User: The target is the bacterial chaperone Skp: MKKVVNSALLILSMLAVPFAANAADKIVVVDMQKVFEQLPQRETVAQAINAEFGDRIAEVQKMQDDLRADMEKQQRDAALMNDKQKTDLARQIEGAQADLQLKGKALDEDLRRRQGEEQNKLLMQVQQAINALAEKEQYDLIIQRGAVVFASEKTDISDKVVEALSKGK
The starting minibinder is: SLFNFLYVYRKLIMADIKYVGDPEKEREGALEVLREAGYKDPEKALERIMELYEESGGNFKKFFDALIKEFLR
Where do they meet?

Reply: Binder helices 1 and 4 lie against Skp's helices. Binder L2, F3, L6 and I17 cover nonpolar target residues including V45, L122, I49 and V60, while binder R10, E26 and K61 form salt bridges with target D108, R68 and D55. All structures and binding effects described here are computed, not measured. Each mutant is compared with the baseline, the best design so far.

User: What about the binder replacements V to L at position 20 and L to M at position 72?

Reply: This mutant ranks worse. In a binder loop, L20 reaches beyond target L67 to Q64 and R68. However, binder D16 loses its backbone hydrogen bond to target Q64, as does position 72 to target R42, which may outweigh the added contact.

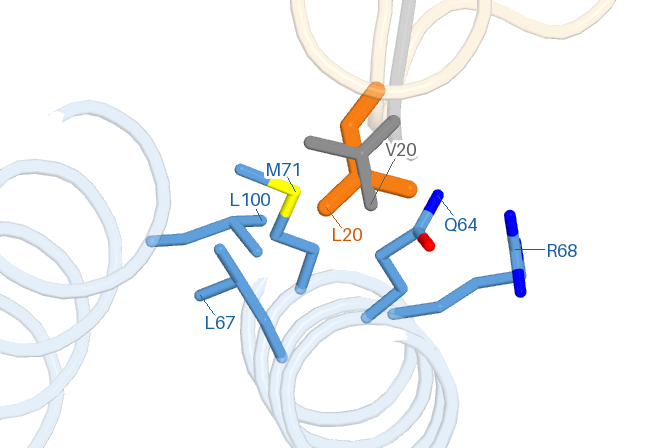
V to L at position 20 near target Q64, L67 and R68, with the old side chain gray, the new orange and target residues blue. Here and below, any dashes link polar atoms that lie close in one sampled model; some don't hold up in repeat predictions, and the text doesn't count them.

User: And D to L at position 16 with I to L at position 17?

Reply: The pair is expected to hurt. On helix 1, position 16 keeps its backbone hydrogen bond to target Q64, and L17 retains the isoleucine's neighbors while adding target G104. The contacts do not explain the decline.

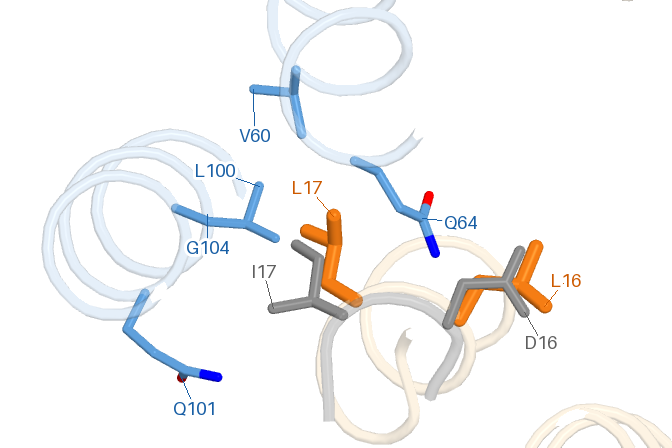
D to L at position 16 and I to L at position 17, near target V60, Q64 and L100.

User: What about F to S at position 64 and D to T at position 65?

Reply: It ranks about level, so the baseline stays. On helix 4, S64 trades packing against target N50 for a hydrogen bond, while T65 loses the bond to target Q47. Binder K61 also loses its contacts, but new ones from binder F3 and Y9 may compensate.

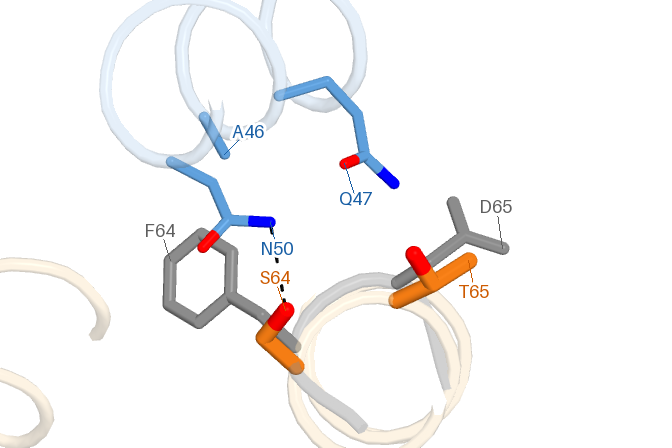
F to S at position 64 and D to T at position 65, near target A46, Q47 and N50.

User: And D to I at position 65 with L to Y at position 72?

Reply: This mutant underperforms in silico. Binder Y72 still hydrogen bonds to target R42, but nonpolar I65 cannot reproduce the aspartate's bond to target Q47. Binder I68 also leaves that glutamine, so a looser hold there may contribute.

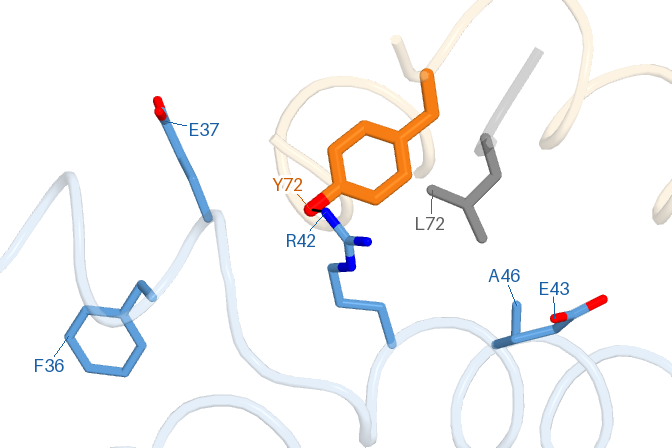
L to Y at position 72, near target R42, E43 and A46.

User: What about D to N at position 16 and F to H at position 63?

Reply: It ranks better, and both replacements enter the baseline. Binder N16 sheds a negative charge while keeping the backbone bond to target Q64, and neither residue at position 63 steadily touches Skp. Binder K61 and F64 gain packing against target N50 and A46, while contacts with target Q47 are lost. These mixed shifts give no clear cause.

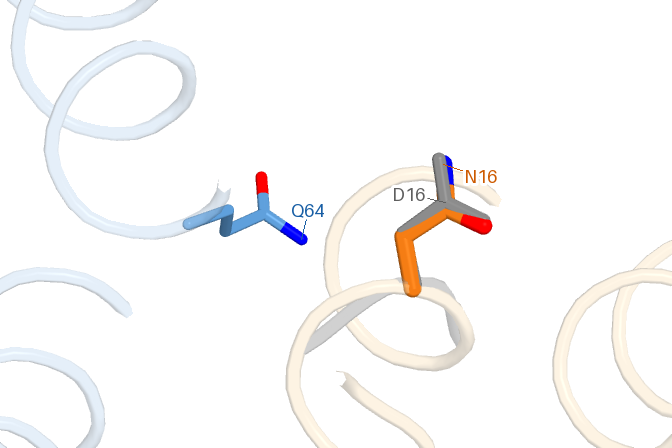
D to N at position 16, beside target Q64.

User: And S to R at position 1 with F to S at position 3?

Reply: Binding is predicted to weaken. Position 1 only grazes Skp either way. Binder F3 nestles against target Q115, E118, Q119 and L122, whereas little S3 makes no lasting contact, so losing the ring is a plausible cause, though not an isolated one.

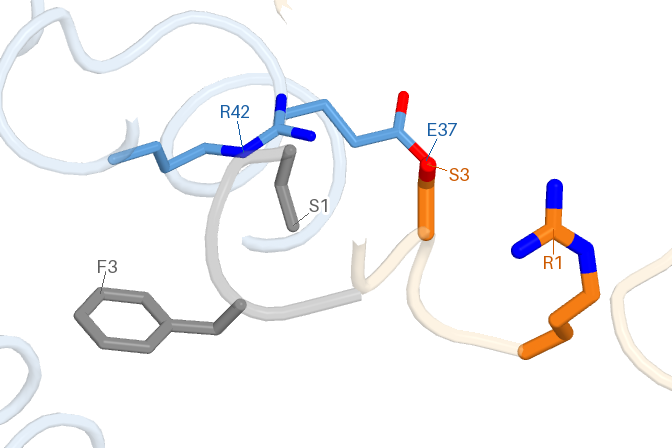
S to R at position 1 and F to S at position 3, with target E37 and R42 and the old binder overlaid on the new pose.

User: What about L to F at position 2 and L to M at position 72?

Reply: The mutant ranks worse. Binder F2 keeps target R42 and V45 and adds A46, while binder M72 settles against target R42 and A46. Contact increases, leaving the result unexplained.

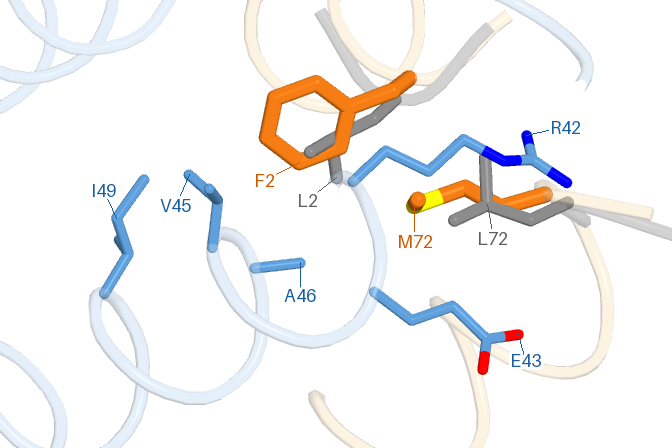
L to F at position 2 and L to M at position 72, near target R42, V45 and A46.

User: And F to Y at position 3 with N to K at position 16?

Reply: Predicted binding is essentially unchanged, and neither is kept. Binder Y3 holds target Q115 and Q119 but gives up E118 and L122, and binder K16 loses the backbone bond to target Q64. Another aromatic ring seems tolerable at position 3, at least in this pairing.

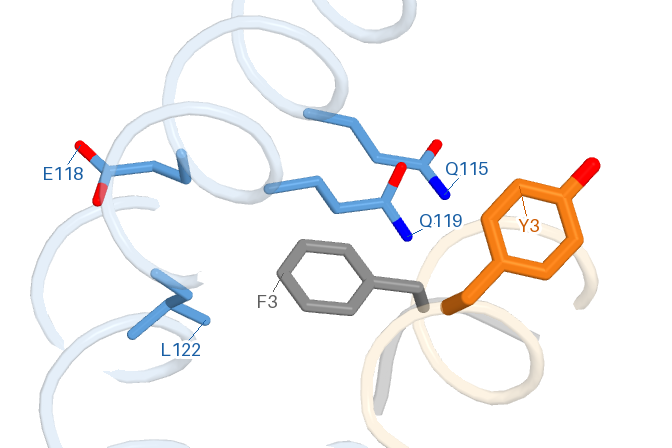
F to Y at position 3, near target Q115, E118, Q119 and L122.

User: What about L to M at position 2 and F to K at position 3?

Reply: These are expected to hurt. Binder M2 loses the leucine's close fit against target R42 and V45, and K3 finds no stable partner. A flexible, charged chain probably substitutes poorly for a broad ring.

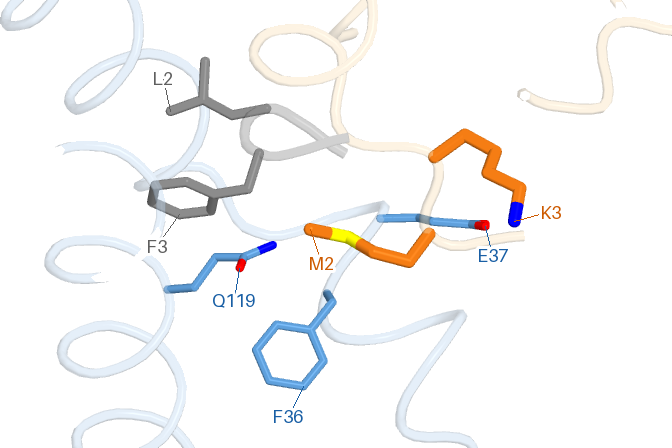
L to M at position 2 and F to K at position 3, with target F36, E37 and Q119 and the old binder overlaid on the new pose.

User: And L to A at position 6 with N to M at position 16?

Reply: It ranks far worse. Binder A6 makes a backbone bond to target Q115 but loses the leucine's packing there and against target I49. Binder L2 shifts to different partners, while M16 keeps the bond to target Q64. Leucine's bulk at position 6 may help seat helix 1.

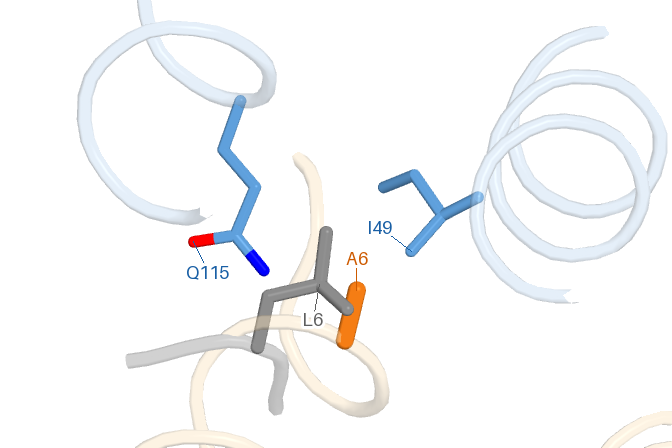
L to A at position 6, near target I49 and Q115.

User: What about Y to K at position 9 and K to E at position 40?

Reply: This mutant outperforms the baseline in silico, so both carry forward. Position 9 moves from brushing target I57 to brushing Q61, and loop position 40 has no steady contact either way. Binder F64 gains target I57, and binder I68 gains target E43 and Q47, though other contacts lapse. The benefit may be indirect, through the seating of helix 4.

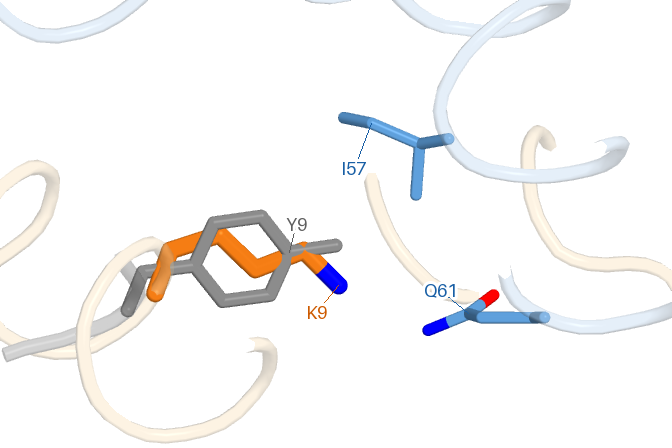
Y to K at position 9, near target I57 and Q61.

User: And L to F at position 2 with K to P at position 61?

Reply: Binding is predicted to weaken greatly. Binder P61 touches target I57 but loses the salt bridge to D55 and backbone bond to N50, and proline may distort helix 4. Binder F2 also trades target V45 and A46 for L122, so either replacement could contribute.

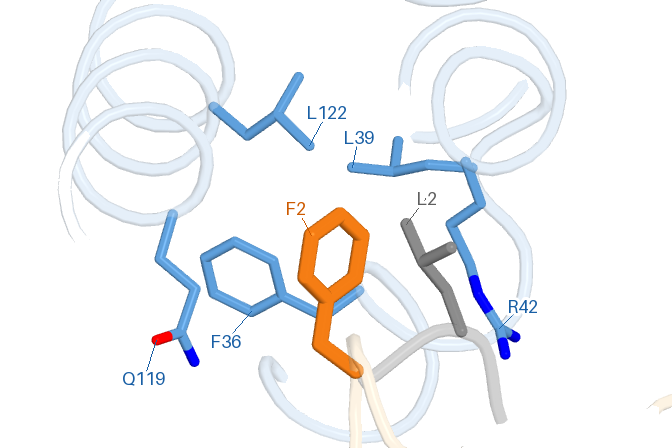
L to F at position 2, near target F36, R42 and L122, with the old binder overlaid on the new pose.

User: What about Y to L at position 7 and E to P at position 26?

Reply: It ranks far worse, and the binder cannot be placed reliably, so its new contacts are unknown. In the baseline, binder Y7 only skims target Q115, while E26 pairs with target R68. Proline removes that charge and may disrupt helix 2.

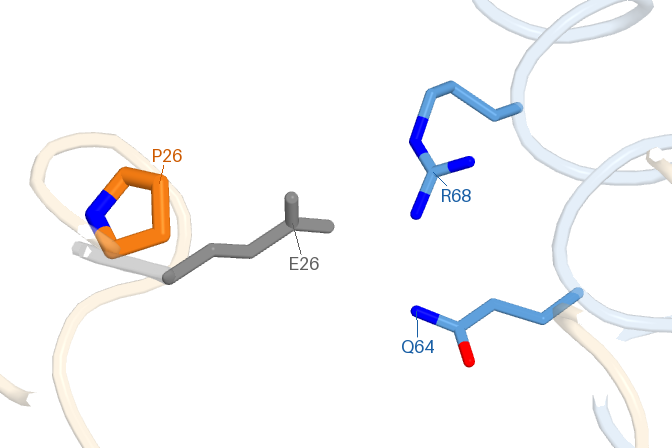
E to P at position 26, near target Q64 and R68, with the mutant overlaid on the baseline pose.

User: And N to G at position 16 with K to I at position 61?

Reply: This pair underperforms badly in silico. Binder G16 retains the backbone bond to target Q64, though glycine may loosen helix 1. Binder I61 rests against target N50 and G54 but loses the backbone bond and cannot pair with target D55.

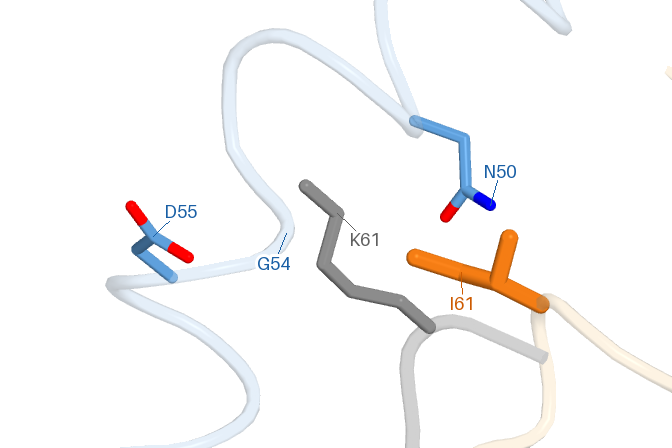
K to I at position 61, near target N50, G54 and D55.

User: What about F to L at position 3 and I to K at position 17?

Reply: They are expected to hurt severely, and no trustworthy arrangement emerges. Binder I17 sits against target V60, L100 and G104, a nonpolar patch where lysine's charge is probably costly. Losing the ring at position 3 may add to that.

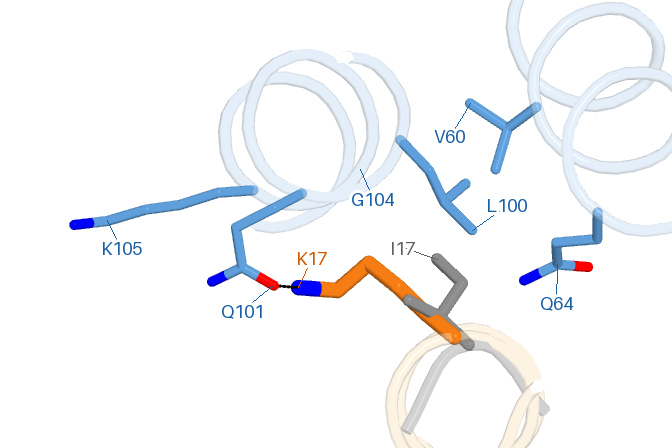
I to K at position 17, near target V60, L100, G104 and K105.

User: Which design ranks best overall?

Reply: It combines Y to K at position 9, D to N at position 16, K to E at position 40 and F to H at position 63. It ranks better than the start, with a confidently predicted interface.
Its sequence is: SLFNFLYVKRKLIMANIKYVGDPEKEREGALEVLREAGYEDPEKALERIMELYEESGGNFKKHFDALIKEFLR

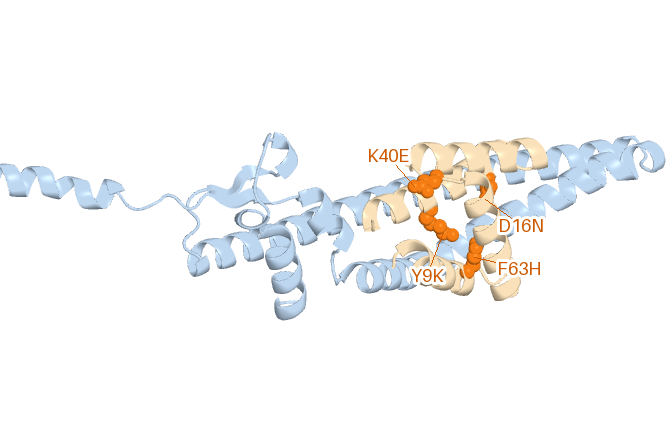
The final complex, with Skp pale blue, the binder pale orange and side chains that differ from the start as orange spheres.

User: What does Skp want from a binder?

Reply: The predictions favor a largely nonpolar face on helix 1: an aromatic ring at position 3 by target Q115 and Q119, leucines at positions 2 and 6 by target V45 and I49, and isoleucine at position 17 by target V60 and L100. On helix 4, binder F60, F64 and I68 extend the packing.

The favored design also pairs binder R10, E26 and K61 with target D108, R68 and D55, although one mutant loses the D55 bridge without falling behind. Its gains come from polar or charged residues at the rim or outside the interface.

Because replacements come in pairs, single-position lessons remain inferences. The predictions argue against small side chains at positions 3 and 6, lysine at 3 and 17, phenylalanine at 2, and proline or glycine within the helices.